The surface in question was a largely helical face of a dual specificity protein phosphatase-like protein from Halomonadaceae. It took in neighboring helices, a short stretch of strand and the loops around them, with greasy and aromatic side chains lying among charged ones. The binder was a helical miniprotein of 69 residues. All structures and binding changes here were computed from modelled interfaces, not measured.

The target sequence: MATVTFVPQCVAEKICGEFGFTISIMPPGELANINGDYGRLHFDDTETPCPGLVMFDTTMASKAIGWAEINVDDGGSLLVHCEAGISRSAAVAQWLADNMGYELVMHPDGIGTTQFYNRHVYRTLDAANGNNMAAWYAEQEMKYRMMT

The starting binder: DRERRLAEEFVRLAEAEVRRAREENPDGVVDYDDLVLAYRYFAWRNRASRAERRALFRAHRGFWRRLRQ

Backbone model:
């Protein structure tokens, strides 16, 4: 069974080598020191539109789902982190456990709960996984038709 | 062998995606996060079987690792 674990940035930077894949979440313009196989997302920890902040969107959600789909087929271990390991990464980890067959595994150096998860991130993952996928695939079809 | 043909076709799609990204940002580091979107679209479009998804996954990871180096 594939597993998902979420932690703060400082923990992820120490342990990412132990995981098959890392989803690294940081504010725009900031990078965590992540090695191995990883994907990066840059958005702020907000549940509502706020001037100057970047919200998680369906494109970012599609990337996270895509990375997670690869791991679930291999029964791999997925690490998710954000700065604090409380809200953004918790939403992703909890959503994957709820919707993609991941077992949520709490790390002893993490907060030990997903209860403070970012609700906008969760809802956006739902939207990317639901009816909006048909529109997204149609857009990708147009893009790739033009490339060939 | 459909697995091999799909994996090879995916690599060509990924190369085109990287080329396009470099043309749009010729001075910057190519961000290949969009390769997972190409992979996801390609697997969906072709109704890839589990075996075919594994072949696409290996091709995706191999290409991504080469590009990152």
């Amino acid at each position: 069974m594939a597993t998902v674990t979420f932690v703060p940035q400082c923990v992820a930077e120490k342990i990412c080598g132990e995981f098959g894949f890392t989803i690294s979440i940081m504010p725009p313009g900031e990078l965590a020191n992540i090695n191995g196989d990883y994907g990066r997302l840059h958005f702020d920890d907000t549940e509502t539109p706020c001037p100057g902040l970047v919200m998680f969107d369906t494109t970012m959600a599609s990337k996270a789902i895509g990375w997670a789909e690869i791991n679930v087929d291999d029964g791999g271990s997925l690490l998710v982190h954000c700065e604090a390991g409380i809200s953004r990464s918790a939403a992703v980890a909890q959503w994957l456990a709820d919707n993609m067959g991941y077992e949520l595994v709490m790390h002893p150096d993490g907060i030990g709960t997903t209860q403070f998860y970012n609700r906008h991130v969760y809802r956006t993952l739902d939207a990317a996984n639901g009816n909006n996928m048909a529109a997204w695939y149609a857009e990708q079809e147009m893009k790739y038709r033009m490339m060939t | 062998d459909r697995e091999r043909r799909l994996a090879e076709e995916f690599v060509r799609l990924a190369e085109a995606e990287v080329r396009r990204a470099r043309e749009e940002n010729p001075d910057g580091v190519v961000d290949y996060d969009d390769l997972v979107l190409a992979y996801r679209y390609f697997a969906w479009r072709n109704r890839a079987s589990r075996a075919e998804r594994r072949a696409l996954f290996r091709a995706h990871r191999g290409f991504w690792r080469r590009l990152r180096q």

Each design added mutations to the best binder so far, the current lead, and was compared with it.

## Design 1: L37M+Y39R

Adding L37M+Y39R to the binder was predicted to make binding weaker. In the second helix, a leucine became a more flexible methionine and a tyrosine became a charged arginine. Neither the starting binder nor this variant had a reliable pose, so no contacts could explain the difference. The starting binder remained the current lead.

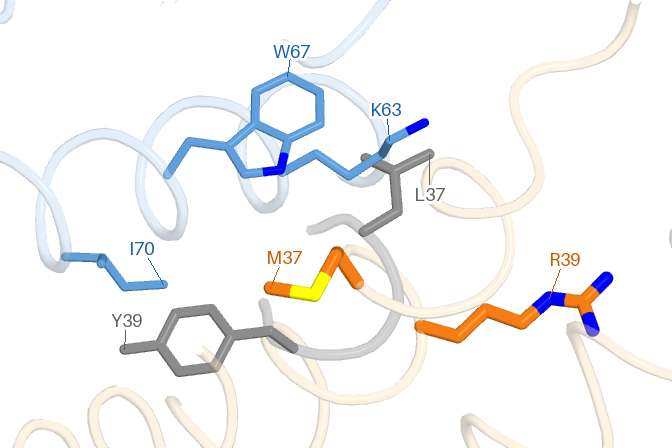
L37M+Y39R near target K63, W67 and I70, with the old binder laid onto the new pose, old side chains in gray, new ones in orange and target residues in blue. In every panel, a dashed line is a polar contact in that particular model; the text goes by what most predictions agree on, which may be fewer bonds.

## Design 2: A38L

The A38L change seemed to help predicted binding greatly. A well-defined complex emerged, with the new leucine on the second helix resting against target Y144. Leucine reaches farther than alanine, and its extra greasy surface probably helped seat the helix against that aromatic ring. This became the current lead.

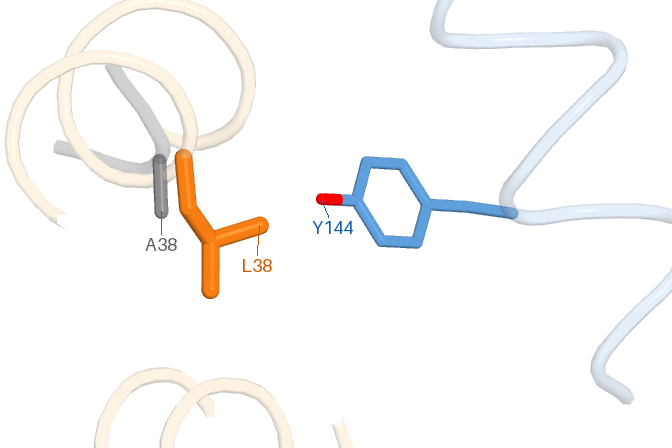
A38L beside target Y144.

## Design 3: L13S+E17L+R20Q

Looking at L13S+E17L+R20Q, the computed binding verdict was strongly unfavorable. In the lead's first helix, L13 had no lasting target contact, E17 formed a salt bridge with target K143, and R20 sat near that same positive charge. With both charges removed and the leucine made polar, the pose became uncertain. No single mutation could be blamed, and none was kept.

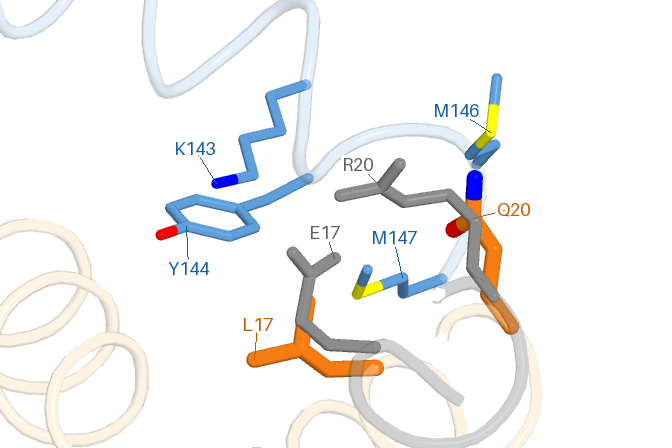
E17L and R20Q near target K143, Y144, M146 and M147.

## Design 4: V36L

Adding V36L was expected to make binding much weaker. Binder V36, on the second helix, had nestled against target K63, G66 and W67, and with leucine the model no longer settled on a pose. Glycine has no side chain, so a partner helix can come very close there. Valine apparently fitted a space too tight for leucine, and it stayed.

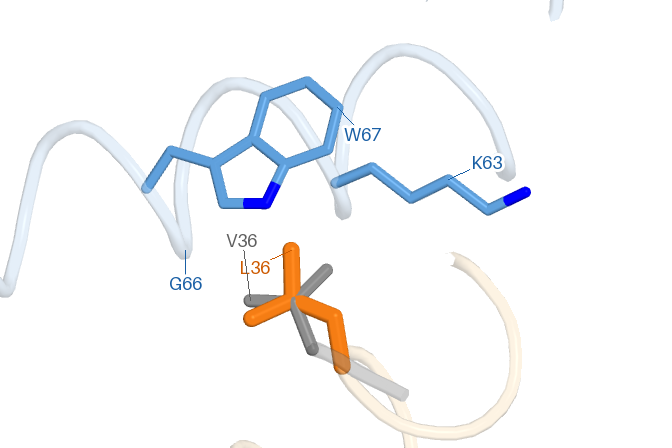
V36L beside target K63, G66 and W67.

## Design 5: D34Y+R40W+R68M

The D34Y+R40W+R68M change seemed to hurt badly in the model. On the binder's second helix, D34 had paired with target K63, while R40 lay along target I65 and G66, hydrogen-bonded to the S62 backbone and formed a salt bridge with E69. On the third helix, binder R68 had hydrogen-bonded to target Y38, despite the like charge of target R40 nearby.

Uncharged, greasier replacements could not reproduce that polar network, which may explain why no dependable pose remained. The lead was unchanged.

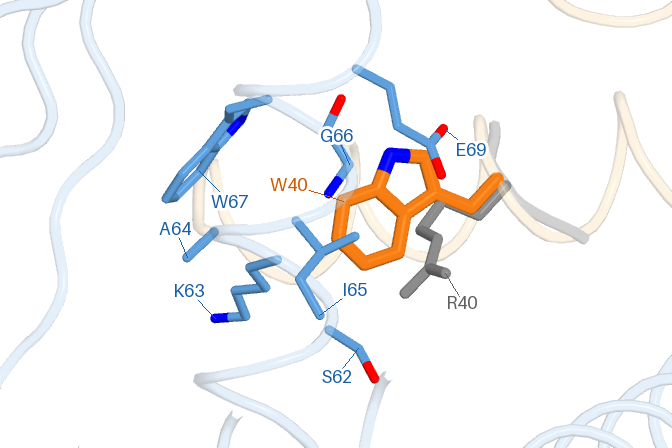
R40W near target S62, I65, G66 and E69, with the variant laid onto the earlier design's pose.

## Design 6: R54K

For R54K, the predicted binding verdict was unfavorable. Binder R54, on the third helix, had made a hydrogen bond to the backbone of target D73 and a salt bridge with D74. Lysine kept the charge, but the pose became unreliable. Arginine's longer, forked tip was perhaps needed to reach both partners in this particular arrangement, and it was retained.

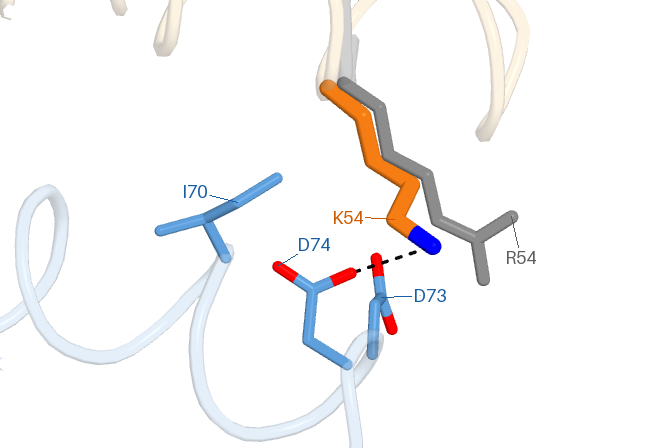
R54K near target I70, D73 and D74.

## Design 7: Y39F+Y41L+W44H

Adding Y39F+Y41L+W44H was predicted to weaken binding. The second helix stayed docked, with binder F39 still on target I70 and binder H44 still on target Y137. Binder L41 touched target Q140, E141 and Y144, but lacked the tyrosine's contact with W136 and its hydrogen bond to E141.

Elsewhere, binder E17 lost its salt bridge and binder R68 traded target Y38 for the G36 backbone. The smaller, nonpolar residue at 41 was a plausible cause, though it was not tested alone. The lead stood.

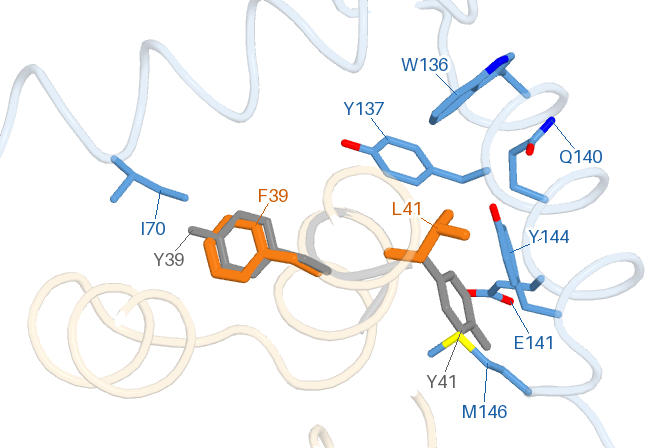
Y41L and Y39F with target I70, W136, Q140, E141 and Y144.

## Design 8: Y39M+W44N

The Y39M+W44N change seemed to do heavy damage to modelled binding. Binder Y39 had covered target I70, and binder W44 had leaned on target Y137. Removing both rings from the second helix left no trustworthy pose. Their combined packing may have mattered in this lead, but their shares could not be separated. The pair was dropped.

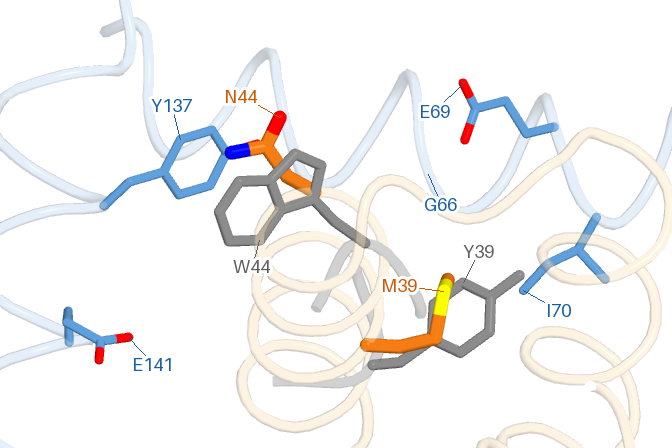
Y39M+W44N near target E69, I70 and Y137.

## Design 9: R40A+W64R

Looking at R40A+W64R, the computed verdict on binding was decidedly unfavorable. Alanine at binder position 40 could neither reach target E69 nor offer arginine's hydrogen bond to S62. On the third helix, a charged side chain replaced the tryptophan that had rested on target Y38. Either loss could have unsettled the pose, and the lead kept both original residues.

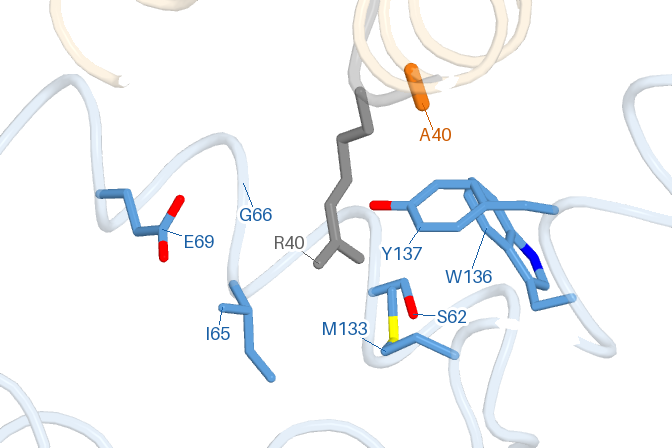
R40A near target S62, I65, G66 and E69.

## Design 10: L37F+Y41Q

Adding L37F+Y41Q was expected to make binding far weaker. Binder L37 had fitted among target S62, K63 and W136, while binder Y41, one helical turn along, had spread across target W136, Q140, E141 and Y144. The variant had no clear docking position. Phenylalanine may have crowded the first site, or glutamine may have covered too little of the second. Neither was carried forward.

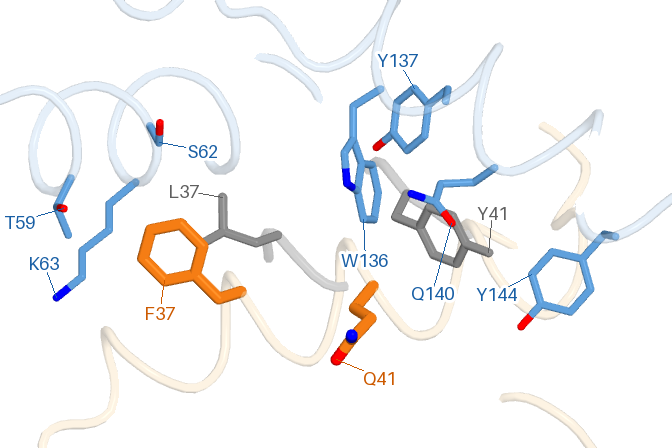
L37F+Y41Q near target S62, K63, W136, Q140 and Y144.

## Design 11: R40A+R50P+R54K

The R40A+R50P+R54K change seemed to hurt predicted binding severely. Binder R40 again lost its side chain, and two third-helix arginines went with it: R50, which had paired with target D73, and R54, which had engaged D73 and D74. Proline could also have disturbed the helix, since it lacks a backbone hydrogen-bond donor. The pose dissolved, with several possible causes, and the lead held.

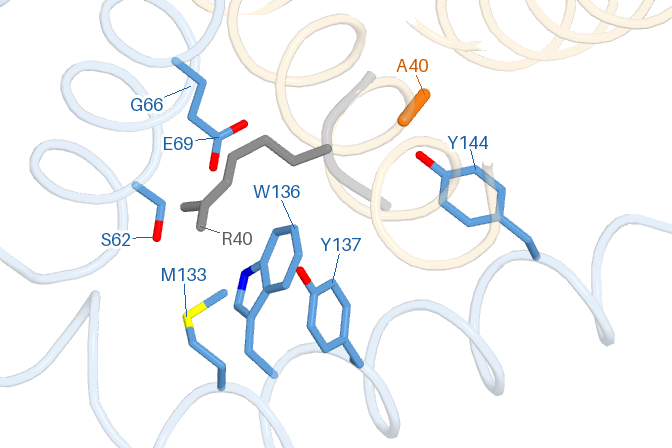
R40A near target S62, G66 and E69, with the variant laid onto the earlier design's pose.

## Design 12: Y41W+W44N+F57A

For Y41W+W44N+F57A, the predicted binding verdict was favorable. Binder W41 kept the contacts with target Q140, E141 and Y144, including the hydrogen bond to E141, though it left W136. Despite shrinking, binder N44 still touched target Y137, and A57 on the third helix still touched target I70.

Around them, binder H60 reached target I70 and binder D34 gained a salt bridge with target K143, while binder R54 shifted from target D74 to D73. Tryptophan's broad ring and the smaller residues may together have let the helices reseat, but none could take sole credit. Evidently the ring at 44 was not indispensable. All three mutations entered the current lead.

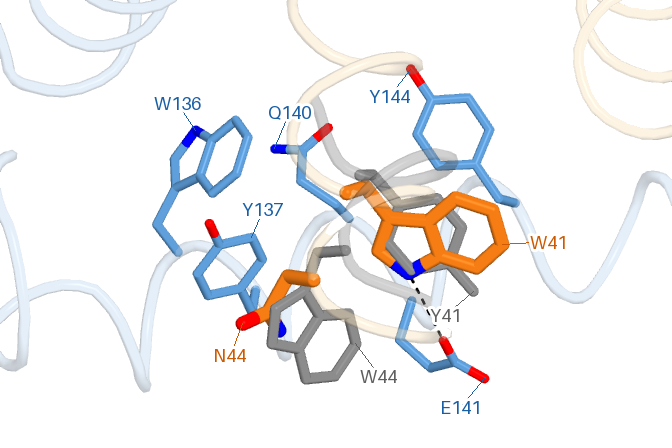
Y41W and W44N with target W136, Y137, Q140, E141 and Y144.

## Design 13: E17L+R54K

Adding E17L+R54K was predicted to leave binding about the same. Binder L17 gave up the salt bridge with target K143 but still touched M147. Binder K54 stayed against target D73 without a salt bridge, and binder R61 lost a hydrogen bond to the target I70 backbone.

Lysine at 54 no longer cost the pose, perhaps because this lead had already let go of D74 at that position. The two mutations could also have offset each other. The lead did not change.

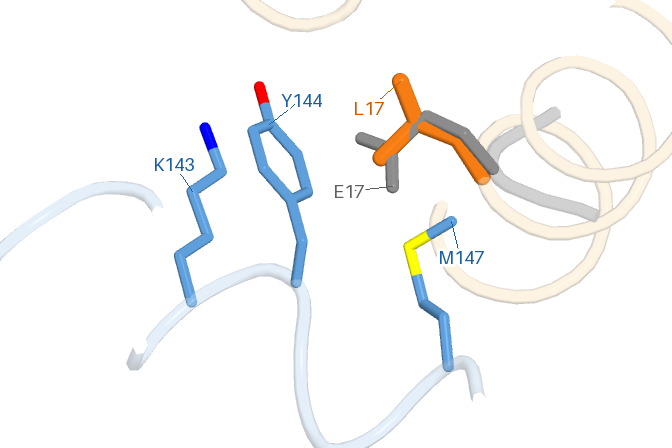
E17L near target K143, Y144 and M147.

## Design 14: R20Q

The R20Q change seemed to do essentially nothing to computed binding. Arginine and glutamine alike only grazed target K143, so this first-helix position probably contributed little in that pose. Binder E9 and L13 picked up target Y144 as binder L38 left it, a reshuffling with no net benefit. Arginine stayed.

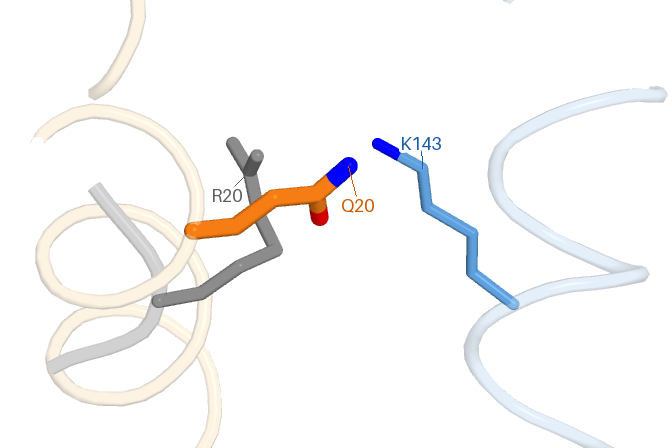
R20Q beside target K143.

## Design 15: E8R+A16G+Y39M

Looking at E8R+A16G+Y39M, the modelled binding verdict was unfavorable. Binder position 8 had no persistent target contact with either charge. Glycine at 16 lost a faint touch on target M147 and may have loosened the first helix. Binder M39 still met target I70, but could not make the hydrogen bond that the tyrosine formed with target E69 in this lead. Either loss might have contributed, and the mutations were set aside.

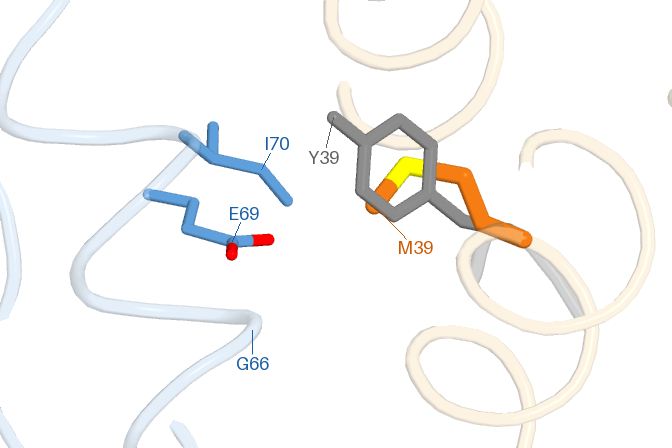
Y39M near target G66, E69 and I70.

## Design 16: E17L+R45H

Adding E17L+R45H was predicted to make binding tighter. Binder L17 exchanged the glutamate's contacts with target K143 and M147 for packing against Y144 and M146, an aromatic and a greasy side chain well suited to leucine. On the second helix, R45 had just brushed target E141, and histidine made no regular contact.

The interface shifted too. Binder L38 moved from target Y144 to W136, binder L37 reached target M133, and binder D31 paired with target K63. The new hydrophobic packing was a plausible source of the gain, but E17L was never tested alone, and its earlier combinations had brought no improvement. Both mutations were kept.

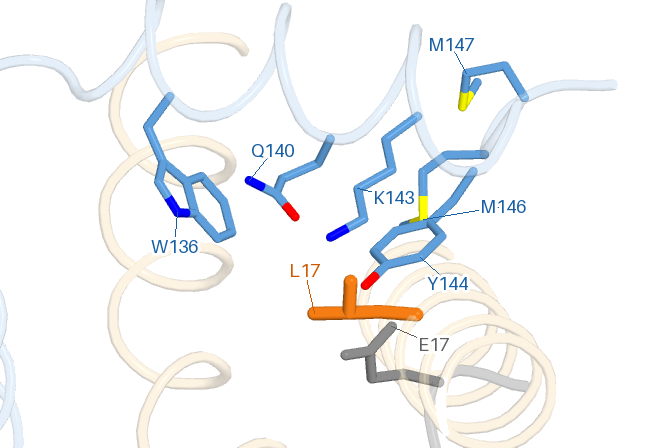
E17L near target K143, Y144, M146 and M147.

## What the predictions favored

Design 16 was the best overall. It carried E17L+A38L+Y41W+W44N+R45H+F57A, had a confidently modelled interface, and was predicted to bind far better than the start.

Its sequence: DRERRLAEEFVRLAEALVRRAREENPDGVVDYDDLVLLYRWFANHNRASRAERRALARAHRGFWRRLRQ

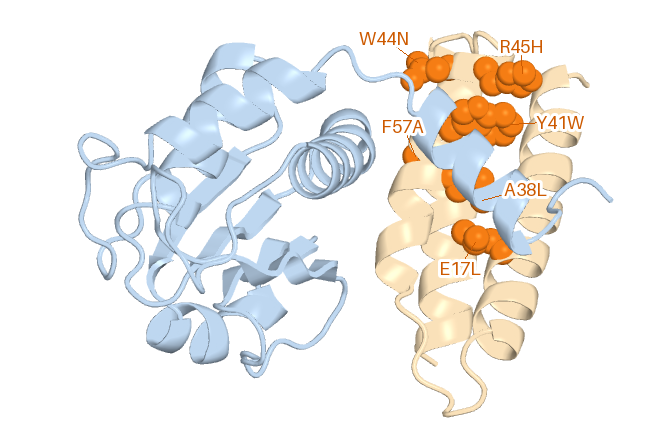
The whole final complex, with the target in pale blue, the binder in pale orange and side chains that differ from the start as orange spheres.

The predictions favored a closely fitted second helix at the center. Binder position 36 needed a compact valine against target G66 and W67, and leucine at 38, finally lying on target W136 and Y137, gave the clearest single gain. With less direct evidence, they favored leucine at 37, tyrosine at 39 on target I70, and a large aromatic at 41, ending on target M133 and Y137. Binder R40 lay across target I65 and G66 with hydrogen bonds at its tip, and every design that replaced it fared much worse, though always with other mutations present.

On one flank, binder L13 and L17 covered the target's Y144 and M146 patch. On the other, binder W64 rested on target Y38, and small A57 sufficed beside target I70. Complementary charges lined the rim, with binder D31 and D34 facing target K63, and binder R61 and R65 facing target D74 and D37.

The predictions argued against extra bulk at binder position 36, against stripping the polar network around 34 and 40, against combinations that gave up the tyrosine at 39 or the aromatic ring at 41, and against assuming that lysine could always stand in for arginine at 54.